A nanobody against a helical surface of ClpS

The site on ClpS, the bacterial adaptor that delivers substrates to an ATP-dependent Clp protease, posed a problem of mixed chemistry. Along one helix, a tryptophan and a histidine lay among glutamates and threonines. A binder had to cover the aromatic rings while leaving the polar groups around them either hydrogen-bonded or open to water.

The target sequence was: MNSGWETYSPVVDEQTKTEKSPSDSTTLDSPMRVILFNDDIHTFDEVIAQLIKATGCTSSKAEALAWEVHTTGKAVCYEGELSECLRVSGVLEEIGLHTQIEP

The starting nanobody was: EVQLVESGGGLVQPGGSLRLSCAASDYPVSDLQMGWYRQAPGKGREFVAAIRRDGSTYYADSVKGRFTISRDNSKNTVYLQMNSLRAEDTAVYYCAALDVDEDRPPYWGQGTQVTVSS

Folding the sequences together gives this model.
């Protein structure tokens, strides 16, 4: 899962060209990422609660993610298939948090 | 385990100043991301300021220009200089520390009360 700071992209080691079987693949095996952005509206505890609701992560992980958002301006809070990233983004945005999904 | 002890809180008039201190033990503050959060009664914790290992600083918009976070590695201590205090700054102020090399939540101090009242 996500390490807190963003200098690594988890989608790449140097040989990421995976030749996947063509059967049943309606999605790429490449995970998408949900990025959560900082704002001046939500408290630390509100962000934690919404992260847990959206991603099912532990409170400890949510706390570390919220810290990263405050101290770097954004954090990758979820990686998964596009359909799940859309669901997670939607739950986060229910309380007005800003997100972006990227490959 | 990092232990954090805040001090320097108290009662101050609007427009006044206070300096909060956060003494860390059992781990160098220079290896941690350090920060301050605050919590008013009945509200969640609000981010105030942070200082990263490289010394770069971040502030909530509500405190920019009034508050300054700093670090003294020789005393293993982080400070929050609070100037031009307002009633809305009244809260318990918590020091927090994150070891970015560990997969764990931030460490938290016990808090120190700041009350801004005329």
């Amino acid at each position: 899962m996500n390490s807190g700071w963003e200098t690594y992209s988890p989608v790449v080691d140097e040989q990421t060209k995976t030749e996947k079987s063509p059967s049943d693949s309606t999605t790429l095996d490449s995970p998408m990422r949900v990025i959560l952005f900082n704002d001046d509206i939500h408290t630390f505890d509100e962000v934690i609660a919404q992260l847990i609701k959206a991603t099912g992560c532990t409170s400890s992980k949510a706390e570390a993610l919220a810290w990263e958002v405050h101290t770097t301006g954004k954090a990758v809070c979820y990686e998964g298939e596009l359909s799940e990233c859309l669901r997670v983004s939607g739950v986060l945005e229910e309380i007005g948090l800003h997100t972006q999904i990227e490959p | 385990e990092v232990q954090l002890v805040e001090s320097g809180g108290g009662l101050v008039q609007p427009g006044g100043s206070l300096r909060l201190s956060c003494a860390a033990s059992d781990y160098p503050v220079s290896d941690l991301q350090m920060g301050w959060y605050r919590q008013a009664p009945g509200k969640g914790r609000e981010f105030v300021a942070a200082i990263r290992r490289d010394g770069s600083t971040y502030y909530a918009d509500s405190v920019k220009g009034r508050f300054t976070i700093s670090r003294d590695n020789s005393k293993n201590t982080v400070y929050l200089q609070m100037n031009s205090l307002r009633a809305e700054d009244t809260a318990v102020y918590y020091c927090a520390a994150l070891d970015v090399d560990e997969d764990r939540p931030p460490y938290w101090g016990q808090g120190t009360q700041v009350t801004v009242s005329s």

Residues are numbered sequentially along each chain, not by an antibody convention. All structures and outcomes described here were computed, and no affinity was measured.

In the starting model, the binder's Q33, Y37, A96, L98 and P106 gathered around target W67. To one side, binder F47, A50 and Y58 covered the end of the target helix, from H70 to T72. To the other, framework residue R45 met target F44, D45 and E63. Each step applied one or more substitutions to the template, meaning the best design so far.

The first step was G35Y, in CDR1. Computationally, this variant bound far less favorably than the template. Glycine had only grazed target W67, and with tyrosine the binder could not be placed reliably. A large ring probably did not fit where there had been no side chain. The starting design remained the template.

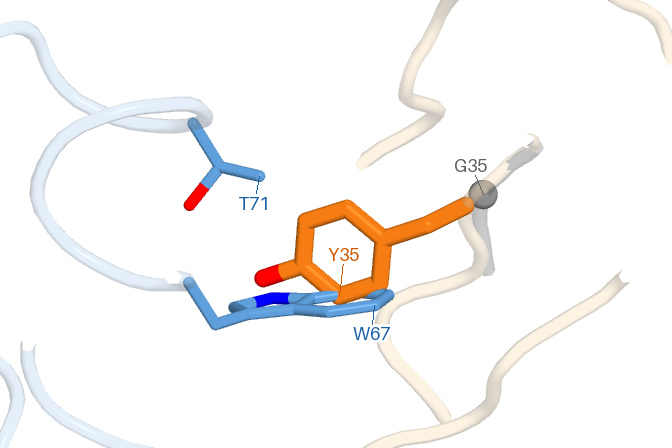
G35Y is shown on the earlier pose near target W67 and T71, with the old side chain gray, the new one orange and target residues blue. Throughout, dashed lines are the polar contacts of just the one model drawn; the text counts only contacts that most of the models share.

The next step paired Q33S in CDR1 with P105E in CDR3. The predicted outcome, relative to the template, was a large loss. Q33 had lain against target W67 and hydrogen-bonded to it and to T71, while P105 had rested on target S60 and E63. No dependable model of the variant complex emerged. Serine's shorter reach or the added negative charge could have been responsible, and neither substitution was kept.

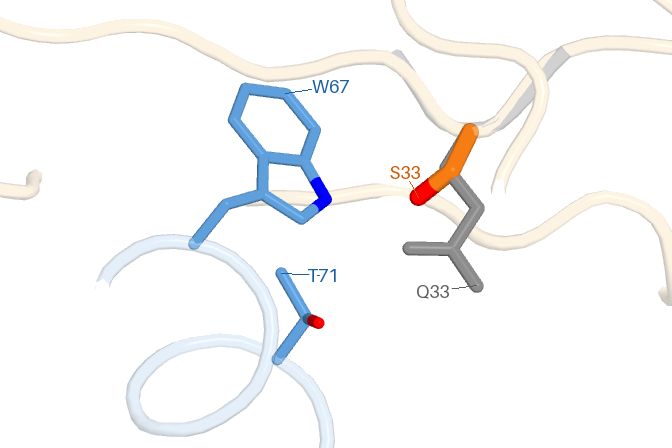
Q33S is laid onto the earlier pose beside target W67 and T71.

With Q33L and the CDR3 substitution R104L, modelled binding appeared greatly diminished. Leucine replaced the glutamine that had engaged target W67 and T71, as well as an arginine that had only brushed target A64. The variant had no well-defined position on the target, so contacts could not show which change mattered. Both were discarded.

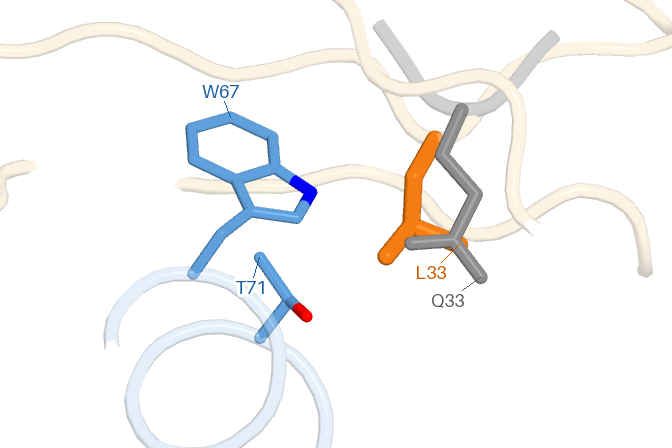
Q33L is shown with target W67 and T71.

The binder carrying Q33A and P105K was computed to bind much less favorably than the template. These substitutions removed the amide next to target W67 and T71 and the proline ring next to S60 and E63. Lysine might in principle have complemented target E63, but no credible binding geometry was found, and its effect could not be separated from that of alanine. The template was unchanged.

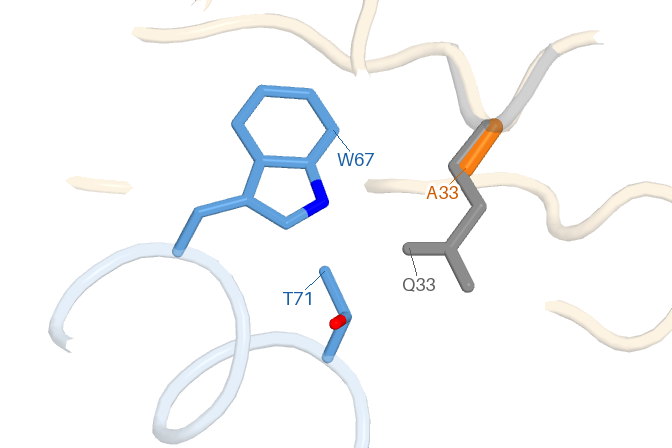
Q33A is laid onto the earlier pose near target W67 and T71.

For P106Y, in CDR3, the predicted result was a large loss against the template. Proline had sat against target E63 and W67, whereas the tyrosine variant could not be positioned with confidence. Proline is compact and restricts the backbone, so replacing it may have disturbed both the local fit and the shape of the loop. P106 was retained.

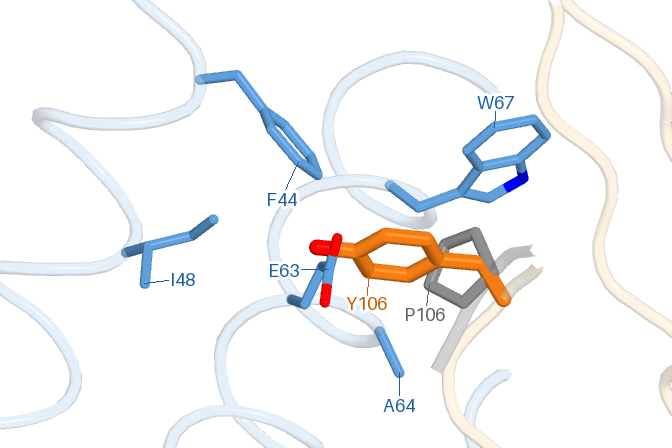
P106Y is shown on the earlier pose among target F44, I48, E63, A64 and W67.

In the presence of Y58R in CDR2 and L98I in CDR3, predicted binding was greatly enhanced. Arginine preserved the contact that tyrosine had made with target T71 and T72 and added a hydrogen bond to the backbone of H70. Carbonyl groups at the end of a helix often lack partners, and a guanidinium group is well suited to supply them. Isoleucine lay against target W67, as leucine had. The new hydrogen bond offered a plausible explanation, although this step could not divide the credit. The double variant became the template.

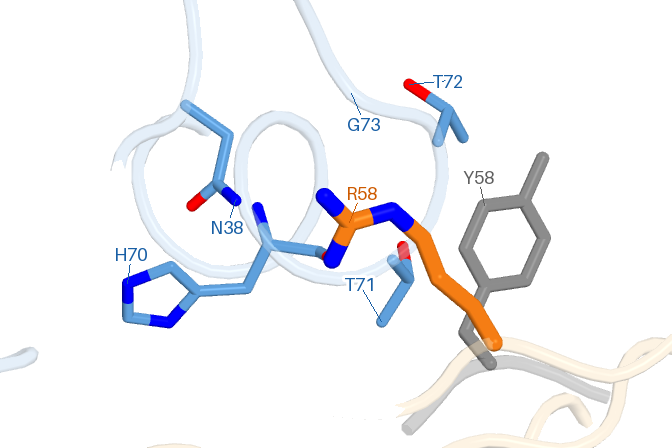
Y58R is shown with target N38, H70, T71, T72 and G73.

P105E was then made alone, and in the calculation it bound far less favorably than the new template. Proline had touched target S60 and E63, and with glutamate no reliable complex was obtained. This substitution was thus damaging by itself, perhaps because the loop lost a rigid residue, with repulsion from target E63 as a possible further cost. It was not carried forward.

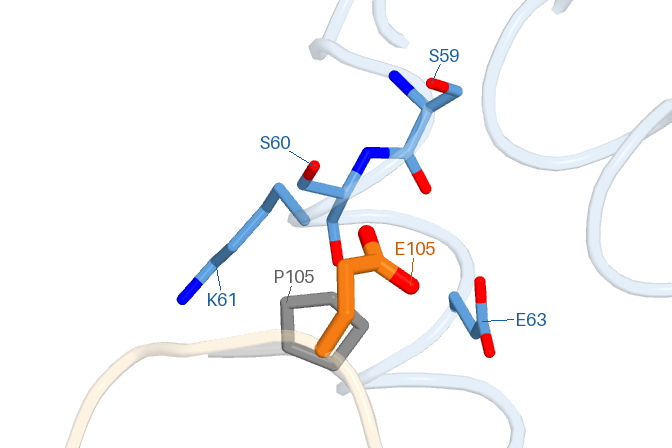
P105E is laid onto the earlier pose near target S59, S60, K61 and E63.

The following step combined the reversion R58Y with P106V, and the computed outcome was a large loss. The variant gave up the arginine that had bonded to the backbone of target H70, along with the proline lying on E63 and W67. Its placement on the target was uncertain, and either substitution could have accounted for the decline. The template kept R58 and P106.

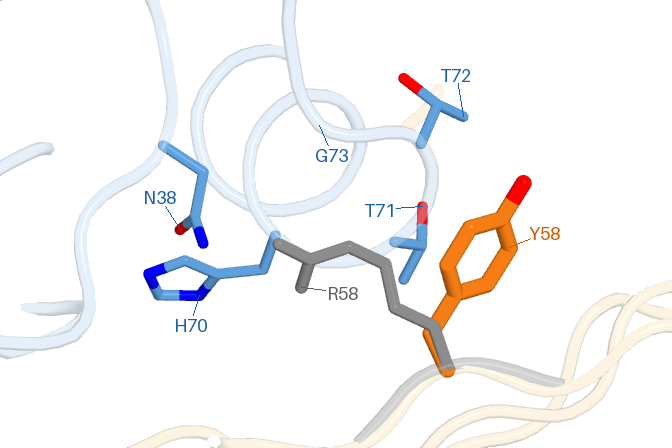
R58Y is shown on the earlier pose with target N38, H70, T71, T72 and G73.

With Q33A as the only substitution, binding appeared sharply diminished in the model. Glutamine had covered part of target W67 and formed hydrogen bonds to W67 and T71, but alanine scarcely reached the tryptophan. A methyl group was apparently too small here, though the comparison did not distinguish lost bulk from lost hydrogen bonding. The variant was set aside.

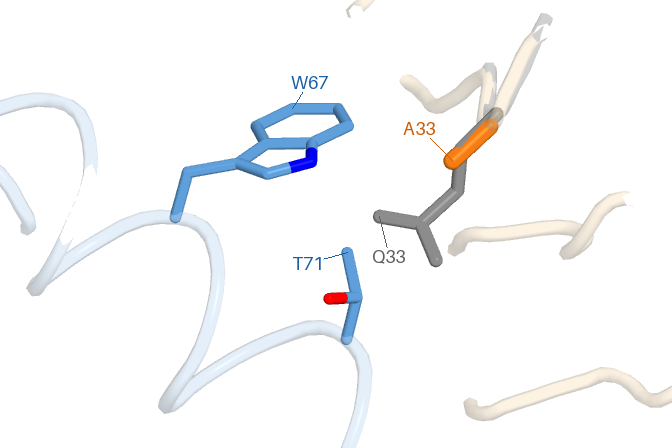
Q33A is shown beside target W67 and T71.

Computationally, the binder carrying R58K bound much less favorably than the template. Arginine had bonded to the backbone of target H70 and lain across T71 and T72, whereas lysine made only glancing contact with target D40 and H70. Because both side chains are positive, charge alone seemed insufficient. The flat guanidinium group, with its spread of hydrogen-bond donors, probably fitted the helix end as an ammonium group could not. R58 stayed.

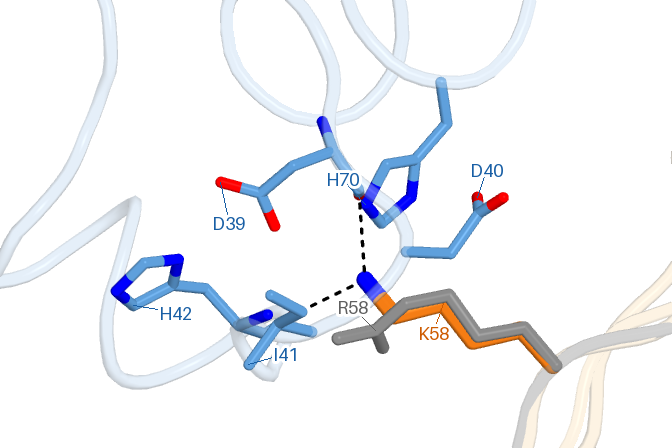
R58K is shown near target D39, D40, I41, H42 and H70, with the old binder laid onto the new pose.

The predicted outcome for Q33I, with the template as the point of comparison, was a gain. Glutamine's contacts with target W67 and T71 gave way to isoleucine packing against E68 and T72, and the whole binder shifted. Binder Y37 gained a hydrogen bond to target T71, binder F47 settled against the same threonine, and binder R52 bonded to the backbone of target T72. In exchange, binder Y37 and R45 lost their hold on target F44, including the main-chain hydrogen bond made by R45.

A branched hydrocarbon can rest on the methylenes of glutamate and the methyl group of threonine, even though both residues are polar. The benefit probably came from this fit together with the new seating around the helix end. The Q33I variant, which also carried R58 and I98, became the template.

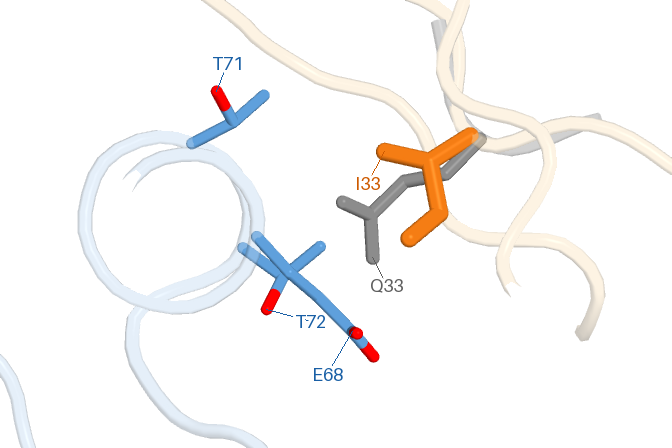
Q33I is shown with target E68, T71 and T72, with the old binder laid onto the new pose.

In the presence of I33W, predicted binding fell steeply. Isoleucine had fitted against target E68 and T72, but tryptophan yielded no convincing arrangement of the two proteins. Taken with the alanine result, this suggested a space of intermediate size, in which more hydrophobic surface was not necessarily useful. I33 was retained.

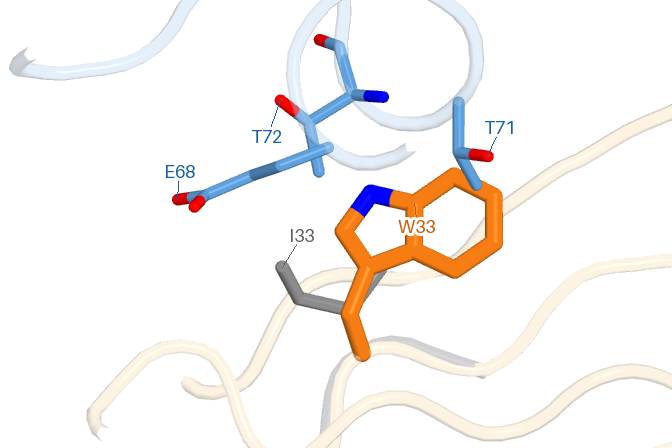
I33W is laid onto the earlier pose beside target E68, T71 and T72.

The variant with R52F, in CDR2, was computed to bind far less favorably than the template. Arginine had leaned on target T72 and hydrogen-bonded to its backbone, and the phenylalanine variant could not be located reliably on the target. A phenyl ring offers packing surface but no comparable donor, which may explain the loss. The template kept R52.

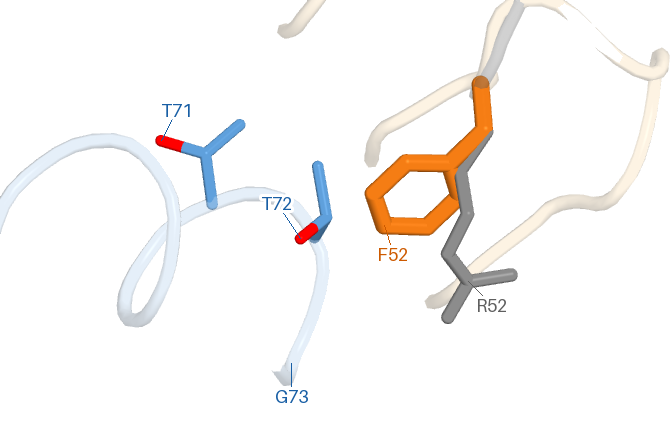
R52F is shown on the earlier pose near target T71, T72 and G73.

For V100R with R104L, both in CDR3, the modelled outcome was a large loss. R100 maintained valine's contact with target E68 and added a salt bridge to it. Binder position 104 stayed peripheral, with arginine skimming target S60 and A64 and leucine only A64. Nearby, binder D103 lost its salt bridge to target K61 and its packing on S60, while gaining a backbone hydrogen bond with S60. One ion pair had in effect been traded for another. The contacts did not readily explain so large a decline or assign it to either substitution, and both were dropped.

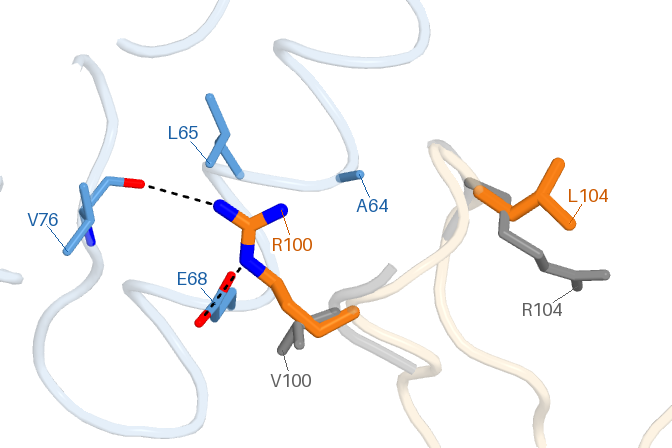
V100R and R104L are shown with target A64, L65, E68 and V76.

With R58T, binding appeared greatly weakened in the prediction. In the template's shifted position, R58 had hydrogen-bonded to the backbone of target H70 and T71 and lain over T72 and G73. The threonine variant gave no trustworthy complex. Its hydroxyl can donate a hydrogen bond, but the side chain was presumably too short to span the gap. Together with the lysine result, this pointed to a need for both the reach and the head group of arginine, which was kept.

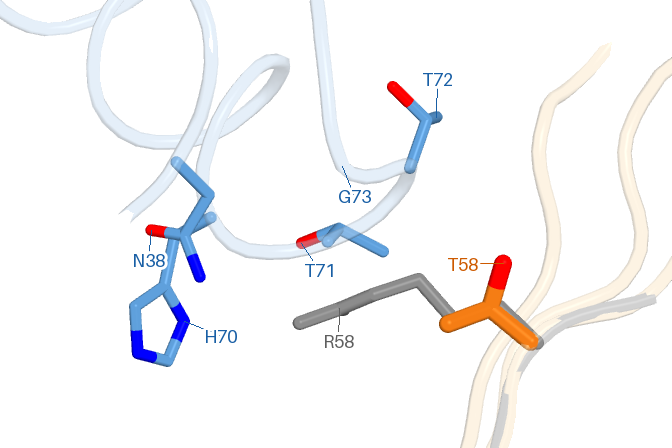
R58T is laid onto the earlier pose with target N38, H70, T71, T72 and G73.

Computationally, the binder carrying P106I bound far less favorably than the template. Proline had rested on target W67, and isoleucine touched both W67 and E63, but the binder moved. Its I33 left target E68 and T72 for W67 and T71, and its Y37 regained contact with target F44 while losing the hydrogen bond to T71. The extra local contact seemed to come at the price of partly undoing the seating that had accompanied Q33I. The substitution was not adopted.

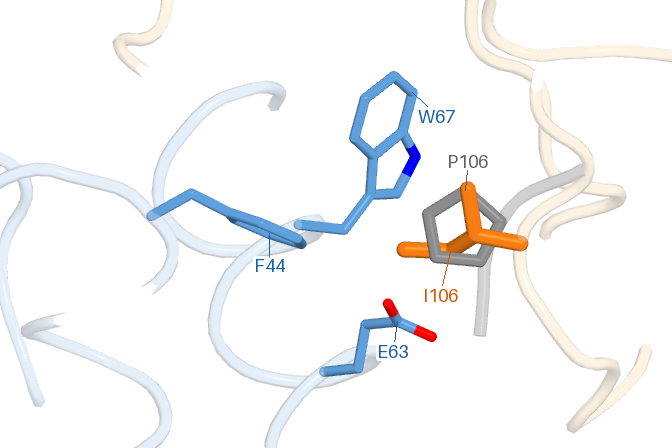
P106I is shown near target F44, E63 and W67, with the old binder laid onto the new pose.

The best design overall carried Q33I, Y58R and L98I. It was predicted to bind far better than the starting nanobody, and its interface was modelled with confidence.

Its sequence was: EVQLVESGGGLVQPGGSLRLSCAASDYPVSDLIMGWYRQAPGKGREFVAAIRRDGSTRYADSVKGRFTISRDNSKNTVYLQMNSLRAEDTAVYYCAAIDVDEDRPPYWGQGTQVTVSS

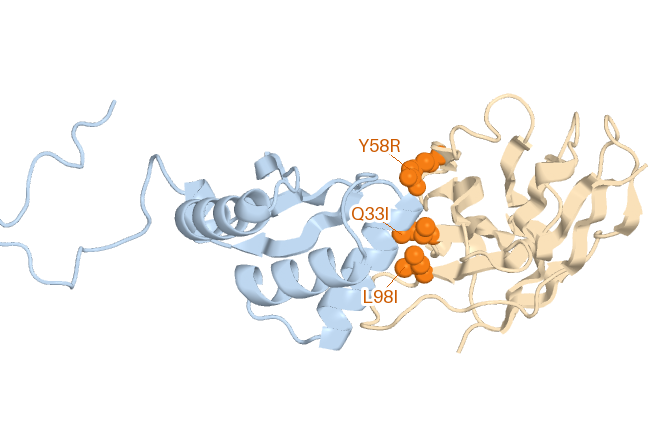
The final complex is shown with the target pale blue, the binder pale orange and the side chains that differ from the start as orange spheres.

The predictions favored a binder that covered target W67 and offered hydrogen-bond donors to the target backbone from H70 to T72. Arginines at binder positions 52 and 58 supplied those donors. Binder Y37, I98, P106 and W108 enclosed the tryptophan with aromatic and aliphatic surface, although the advantage of isoleucine over leucine at 98 was never isolated. Y37 also hydrogen-bonded to target H70 and T71, and binder F47 and A50 lay against T71. At binder position 33, the preferred side chain was the medium-sized, branched isoleucine, resting on target E68 and T72. Along the rest of the helix, binder V100 met target E68, binder P105 met target E63, and binder D103 paired with target K61.

The predictions disfavored large rings at binder positions 33 and 35, alanine at 33, phenylalanine at 52, and lysine or threonine at 58. Every variant that replaced P105 or P106 also fared much worse, so both prolines appeared best left in place. An added salt bridge or packing contact did not ensure better predicted binding, and each substitution had to be judged by what it did to the rest of the interface.